# Mutations in a nanobody modelled against a HicA-like toxin

The target was the HicA-like toxin of a bacterial HicAB toxin-antitoxin system.

Target sequence: MSKIEKLLLKLRRKPAPTDFTWDDLITLTRRAGFNESCTGGSHYMFQHESGYLFRASKTHPSGLLKMYQIRGAIEALKAVGFIPEGSDDEN

Starting nanobody, numbered sequentially rather than by an antibody scheme: DVQLVESGGGLVQAGGSLRLSCAASGFTFSRYAMYWGRQAPGKGREWVSGIRADGSNIAYASSVKGRFTISRDNAKNTLYLQMNNLKPEDTALYYCAKIAYDDYKRTAYWGQGTQVTVSS

Predicted structure:
């Protein structure tokens, strides 16, 4: 299983992971075609090549994603097609 | 094979309107996000708008917000772009596109495009 597949399984785990890191997010979003940039302090803008925008703040000191950030990341990856839309977890 | 065929372009005066269509085949249209892009003479490609599989929009370029509306008809495998209040700077070859992530590797598919020319 590839690193990307492992990260996607972790991101979409139920219940949501408590140890999903900022570096994990960067790995997935870069692979999906996002470029991240700091917009001030710990705030980042992730811009997809198609124009989709996704914002997240890096938590200090842990660097771990909060649940709402995990949900936002999943939504962003679905919106740009990296994660297929229209499939429920019931499949 | 993925095929994307654009139509509806033409010559229009500034302030006018056009509706572009993109007929899609060779894939399950209703499962994929779709995009419009454009390329003006001597310039790079610019993404214009995107729409999710369920018909909700993804984004509009700032230069077209409030003037262009993306839509889709999944029963007809067709993507649309309604362009209102057209400006000379909207002159470009307009193409629809599909972005796929086969084995998490990005591949873009696009059509041959339809020409839109806006006269002042």
């Amino acid at each position: 299983m590839s690193k990307i597949e492992k990260l996607l399984l972790k991101l979409r785990r139920k219940p949501a992971p408590t140890d999903f890191t900022w570096d994990d997010l960067i790995t997935l979003t870069r692979r999906a075609g996002f470029n991240e940039s700091c917009t001030g302090g710990s705030h980042y803008m992730f811009q997809h090549e198609s124009g989709y925008l996704f914002r997240a703040s890096k938590t200090h000191p842990s660097g771990l994603l909060k649940m709402y950030q995990i949900r936002g990341a999943i939504e962003a990856l679905k919106a740009v097609g990296f994660i297929p839309e229209g499939s429920d977890d019931e499949n | 094979d993925v095929q994307l065929v654009e139509s509806g372009g033409g010559l229009v005066q500034a302030g006018g309107s056009l509706r572009l269509s993109c007929a899609a085949s060779g894939f399950t249209f209703s499962r994929y996000a779709m995009y419009w892009g454009r390329q003006a003479p001597g310039k790079g490609r610019e993404w214009v708008s995107g729409i999710r599989a369920d018909g909700s929009n993804i984004a509009y370029a700032s230069s077209v917000k409030g003037r262009f509306t993306i839509s889709r008809d999944n029963a007809k495998n067709t993507l649309y772009l309604q362009m209102n209040n057209l400006k000379p700077e909207d002159t470009a070859l307009y193409y629809c596109a599909k972005i796929a992530y086969d084995d998490y590797k990005r591949t873009a598919y696009w059509g041959q495009g339809t020409q839109v020319t806006v006269s002042s």

Every structure and outcome described here reflects a computational prediction of the interface, and none was measured in a laboratory.

## I58→T and R106→P

In the binder, I58 of CDR2 rested against target Y52, while R106 of CDR3 lay against target E49 and formed a salt bridge with it. With both replaced, the nanobody was predicted to bind more loosely, and the starting design remained the parent sequence. The mutant could not be placed reliably. Threonine offers less hydrophobic surface and proline carries no charge, so either mutation could have been responsible.

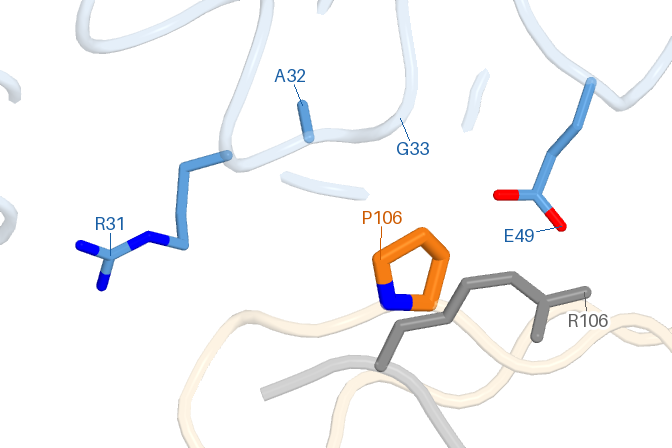
R106→P beside target R31, A32, G33 and E49, with the old side chain in gray, the new one in orange and target residues in blue. Here and below, any dashes link polar atoms that lie close in one sampled model; the text follows the consensus of the predictions, so the two can differ.

## I58→F and R106→H

The same binder positions, which met target Y52 and E49, next received aromatic rings. Should both mutations be made, the prediction indicated, recognition would deteriorate, so the parent sequence was retained. No dependable arrangement emerged. Histidine, shorter than arginine and mostly neutral, was probably a poor partner for glutamate, although its effect was not separated from that of phenylalanine.

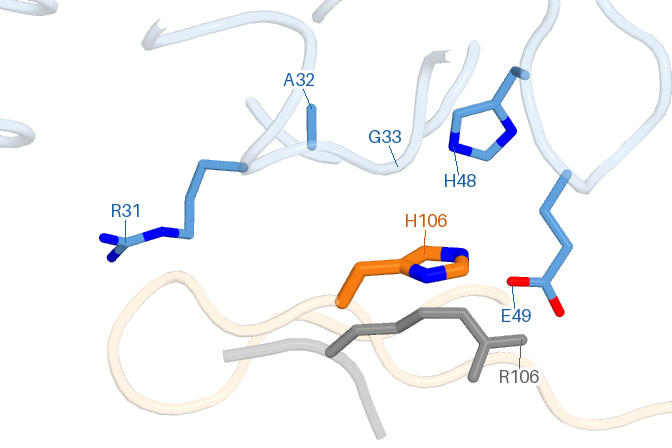
R106→H with target R31, A32, G33, H48 and E49.

## A108→V

Binder A108, in CDR3, had no persistent contact with the target. Following its mutation to valine, predicted affinity decreased relative to the parent sequence, and alanine was kept. The modelled placement was uncertain, and contacts did not explain the loss. A branched side chain may have disturbed the base of the loop.

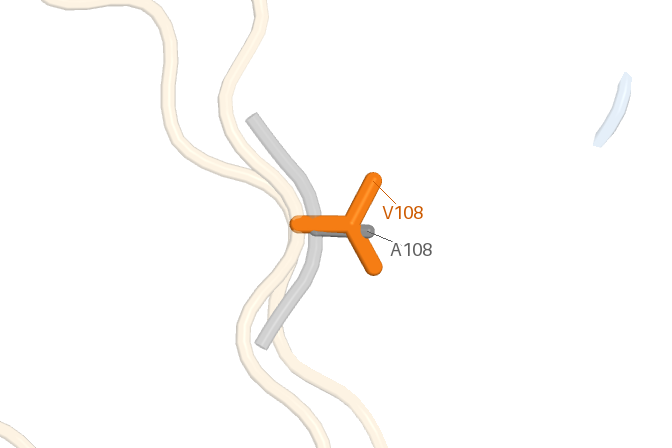
A108→V, with no target residue near enough to be drawn.

## D103→E and K105→G

Neither of these CDR3 residues touched the target consistently. The doubly mutated form was expected to grip less tightly and was set aside. Its position on the target remained unresolved. The mutations flanked binder Y104, which did meet the target, so a longer acid or a flexible glycine might have unsettled that tyrosine.

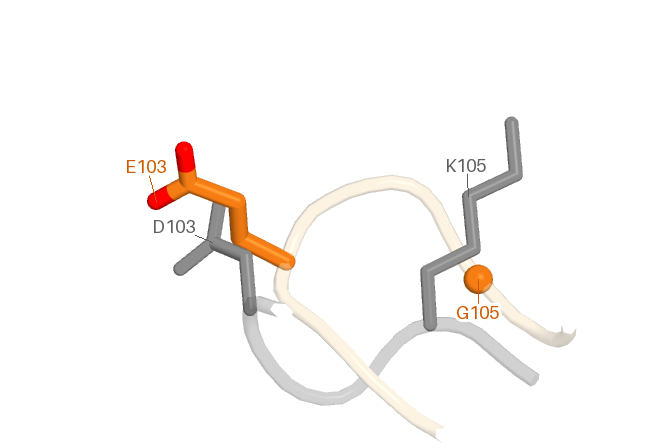
D103→E and K105→G, superimposed on the parent sequence's pose, with no target residue within drawing range.

## D54→S and A100→S

Binder D54, in CDR2, sat close to the like charge of target E85, whereas A100 in CDR3 had no regular partner. When both serines were introduced, predicted binding improved, and this mutant became the parent sequence. Neither serine made a lasting target contact. Relief of repulsion between the two acids was a plausible explanation, but an effect of S100 on its own loop could not be excluded.

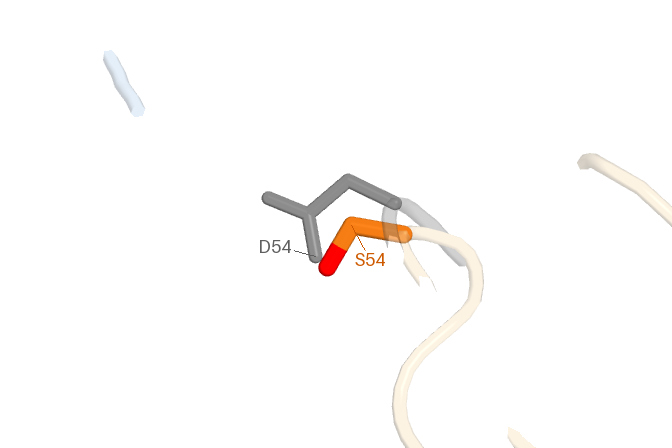
D54→S, with no target residue close enough to appear.

## Y104→S

The ring of binder Y104, in CDR3, lay against target I4, E5, L8 and F82. The computed outcome of substituting serine was a less stable complex, so tyrosine stayed. Of those four partners serine kept only I4, though its backbone hydrogen-bonded to target R31 and binder I58 gained contact with target A79. The small polar side chain apparently could not cover this largely hydrophobic patch.

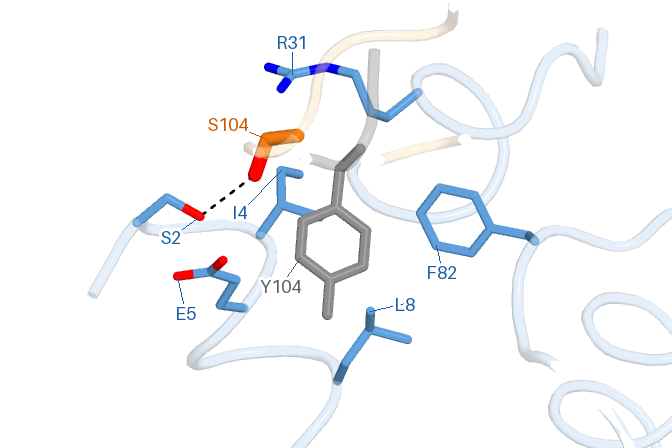
Y104→S among target S2, I4, E5, L8, R31 and F82.

## I58→K

Binder I58, the neighbour of target Y52, was now mutated alone. As for this lysine mutant, it was predicted to bind more loosely and was not carried forward. K58 held no steady contact. Binder framework residue W47 gained a hydrogen bond to the backbone of target S50 and contact with target G51, and binder R52 settled against target E85. These additions seemingly did not repay the lost hydrophobic packing.

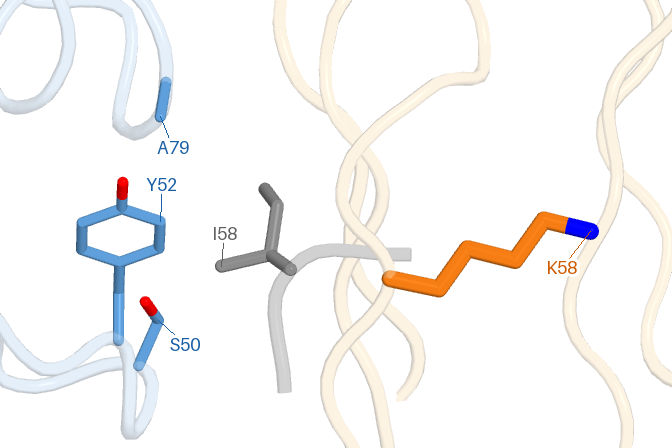
I58→K with target S50, Y52 and A79.

## I58→E

Glutamate placed a negative charge where binder I58 had touched target Y52. Were this mutation made, recognition was expected to deteriorate, and isoleucine was again retained. E58 found no stable partner, while binder W47 made the same gains as with lysine. Since both charges fared poorly, the likelier cause was the loss of a nonpolar surface against the target's aromatic ring.

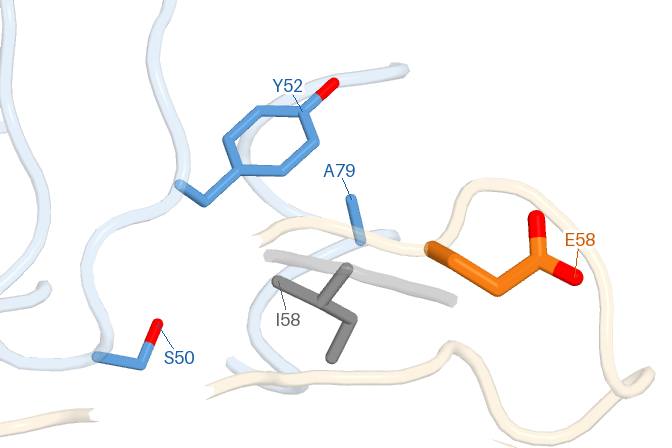
I58→E beside target S50, Y52 and A79.

## Y104→D and A108→V

Binder Y104 covered target I4, E5, L8 and F82, while A108 had no consistent contact. Modelled affinity following the two mutations fell far below that of the parent sequence, and both were discarded. D104 hydrogen-bonded to target S2 and touched I4, V108 engaged nothing steadily, and binder R106 lost its packing against target E49. A charge probably suited the hydrophobic patch badly, though valine had also been unfavourable alone.

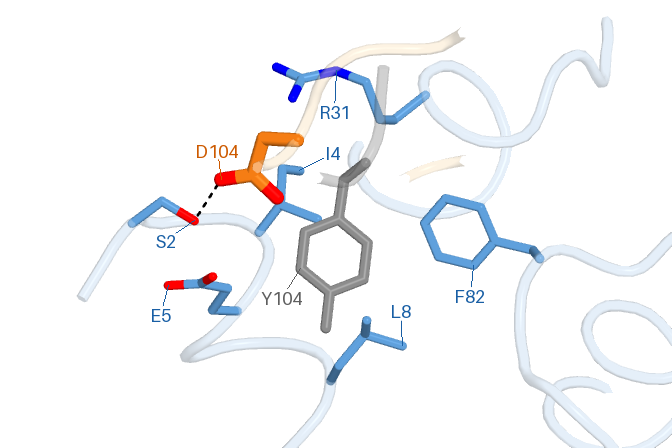
Y104→D with target S2, I4, E5, L8, R31 and F82.

## Y35→F and Y104→D

Binder Y35, in CDR1, touched target S50 and hydrogen-bonded to the backbone of target V80, and Y104 occupied the patch around target L8. The form carrying both mutations was predicted to grip far less tightly and was dropped. No trustworthy pose was obtained. Phenylalanine lacks the hydrogen-bonding hydroxyl, but any cost of this could not be distinguished from that of aspartate.

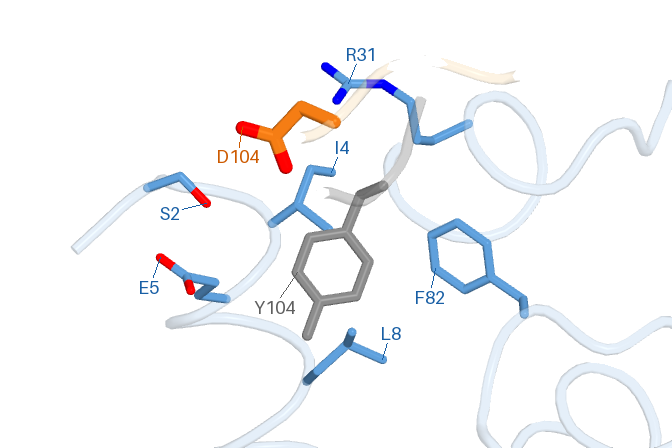
Y104→D, overlaid on the parent sequence's pose, with target S2, I4, E5, L8, R31 and F82.

## I58→F and Y104→D

This mutant altered binder I58, against target Y52, together with Y104, against target I4, E5, L8 and F82. When the pair was introduced, computed binding weakened greatly, and the parent sequence stood. The complex was too uncertain for contacts to be assigned. Disturbing two packing sites may have left too little to anchor the nanobody.

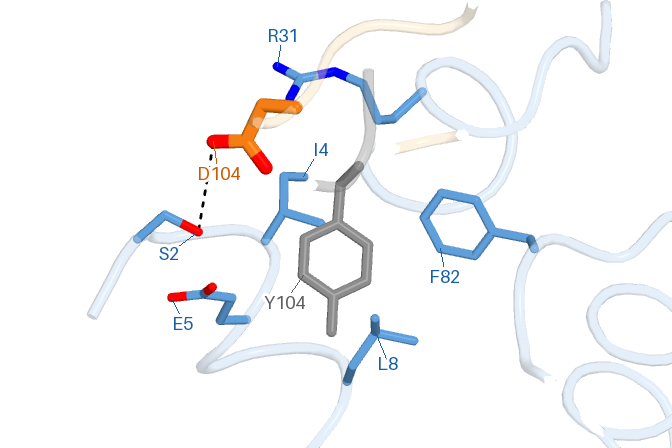
Y104→D near target S2, I4, E5, L8, R31 and F82.

## Y101→T

Binder Y101, in CDR3, nestled against target A32, G81 and F82, with hydrogen bonds to target H48 and the backbone of A32. The predicted outcome of threonine here was a severely destabilized complex, and the mutation was rejected. No convincing binding mode remained. Threonine also bears a hydroxyl, but it was presumably too short to reach those partners or fill the ring's space.

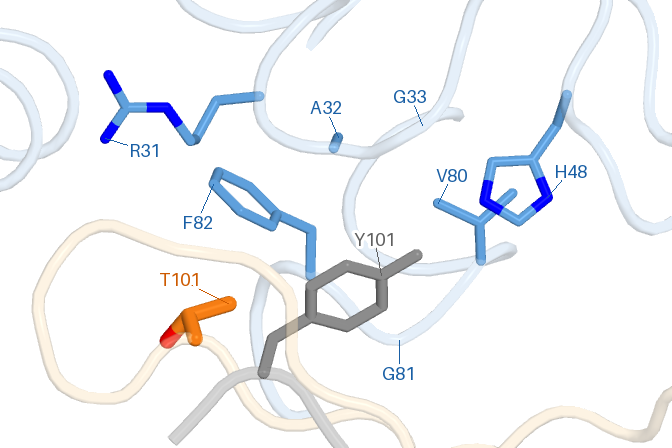
Y101→T amid target residues including A32, H48, G81 and F82.

## A33→P

Binder A33, in CDR1, only grazed target A79. With proline at this position, the nanobody was predicted to bind more tightly, and the mutant became the parent sequence. P33 fitted against target V80 and G81. Nearby, binder R31 gained packing and a backbone-to-backbone hydrogen bond with target E85, and binder Y32 met target P84. Proline probably both added nonpolar surface and held CDR1 in a shape that brought its neighbours to the target.

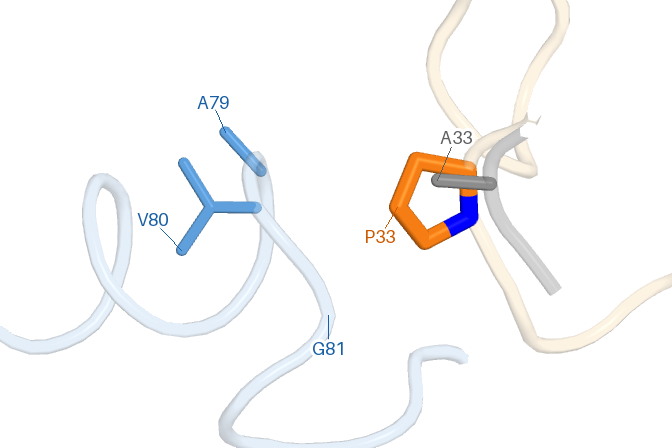
A33→P with target A79, V80 and G81.

## Y32→N and A53→Q

Binder Y32 in CDR1 leaned on target P84, and A53 in CDR2 on target E85. Should both be replaced, the modelling suggested, recognition would deteriorate sharply, so neither mutation was adopted. Q53 still touched E85, but N32 disengaged, binder R31 lost its hold on E85, and binder A59 left target G51. New contacts by binder W47 and R106 evidently did not compensate. Either the missing ring or the bulkier glutamine might have displaced CDR1.

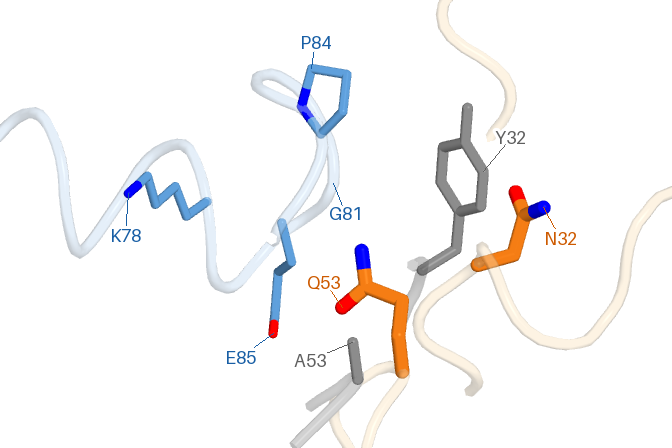
A53→Q and Y32→N with target K78, G81, P84 and E85.

## R106→P

Binder R106, which packed against target E49 and paired with its charge, was here mutated alone. Predicted affinity decreased with respect to the parent sequence, and arginine was kept. Proline still touched E49 but made no salt bridge. Binder Y101 exchanged its hydrogen bond to the backbone of target A32 for one to V80, among other shifts. The lost charge pair, perhaps with a reshaped CDR3, was the likely cause.

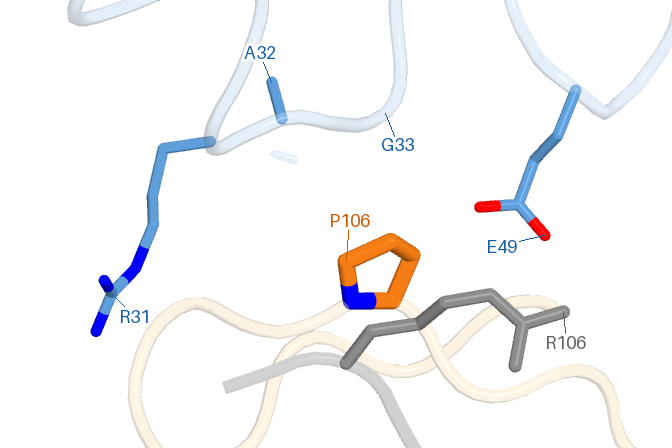
R106→P alongside target R31, A32, G33 and E49.

## S54→D and S100→A

These mutations restored two starting residues, at positions where binder S54 just brushed target E85 and S100 had no steady contact. The reverted form was computed to grip less tightly, so both serines stayed. Neither restored residue engaged the target consistently. Binder N57 replaced I58 against target Y52, and binder A59 lost target G51. CDR2 may have shifted to keep aspartate away from E85, although the two positions were again not separated.

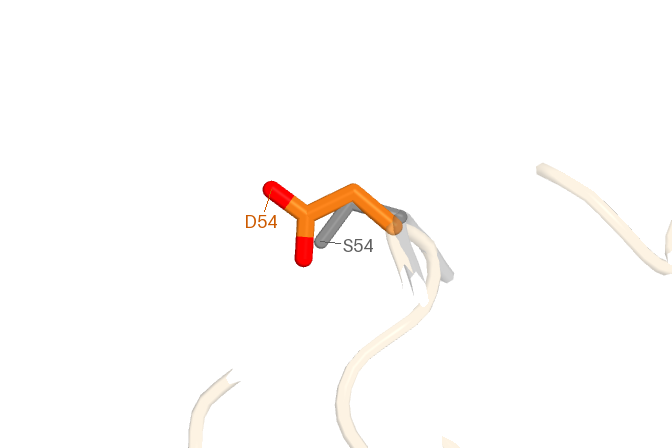
S54→D, with no target residue sufficiently close to be shown.

## A53→G and Y104→D

Binder A53 lay against target E85, and Y104 against target I4, E5, L8 and F82. When both mutations were introduced, predicted binding was greatly weakened, and neither was kept. G53 scarcely reached E85, and binder R31 lost its packing there. D104 left the tyrosine's partners for a salt bridge with target R31, while binder Y101 moved its hydrogen bond from the backbone of target A32 to that of V80. The new charge pair apparently could not offset the packing lost at both sites.

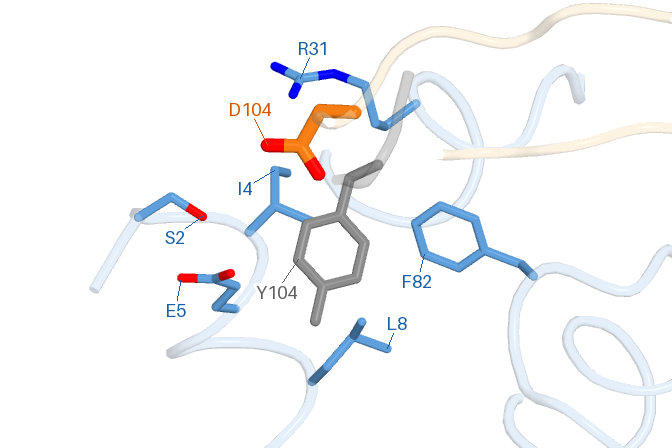
Y104→D shown with target S2, I4, E5, L8, R31 and F82.

## The design carrying A33→P, D54→S and A100→S

The best design overall had this sequence: DVQLVESGGGLVQAGGSLRLSCAASGFTFSRYPMYWGRQAPGKGREWVSGIRASGSNIAYASSVKGRFTISRDNAKNTLYLQMNNLKPEDTALYYCAKISYDDYKRTAYWGQGTQVTVSS

It was predicted to bind far better than the starting nanobody, with moderate confidence in its modelled interface.

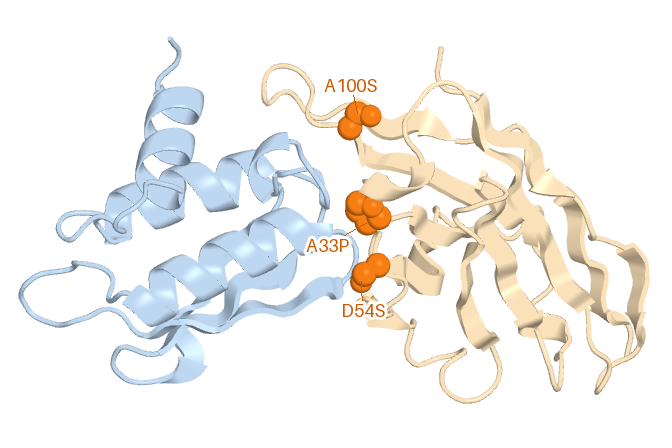
The whole final complex, with the target in pale blue, the binder in pale orange and the side chains that differ from the start as orange spheres.

The predictions favoured a binder anchored by two CDR3 tyrosines, with Y101 reaching target A32, H48, G81 and F82, and Y104 covering target I4, E5, L8 and F82. Small polar replacements were unfavourable at both positions. Every mutant containing Y104→D fared far worse, although that mutation was never examined alone.

Around these anchors, the models preferred a long, positive side chain at binder position 106 for target E49, a nonpolar isoleucine at 58 for target Y52, and proline at 33 for target V80 and G81. Binder R52 formed salt bridges with target E75 and E85 but was never varied. The serines at binder positions 54 and 100 were favoured as a pair, as was the retention of Y32 and A53.

The predictions argued against placing charges on the hydrophobic contacts, and probably against an acid near target E85. They also discouraged treating CDR3 residues without target contacts as free to vary, since mutations there could still lower the expected affinity.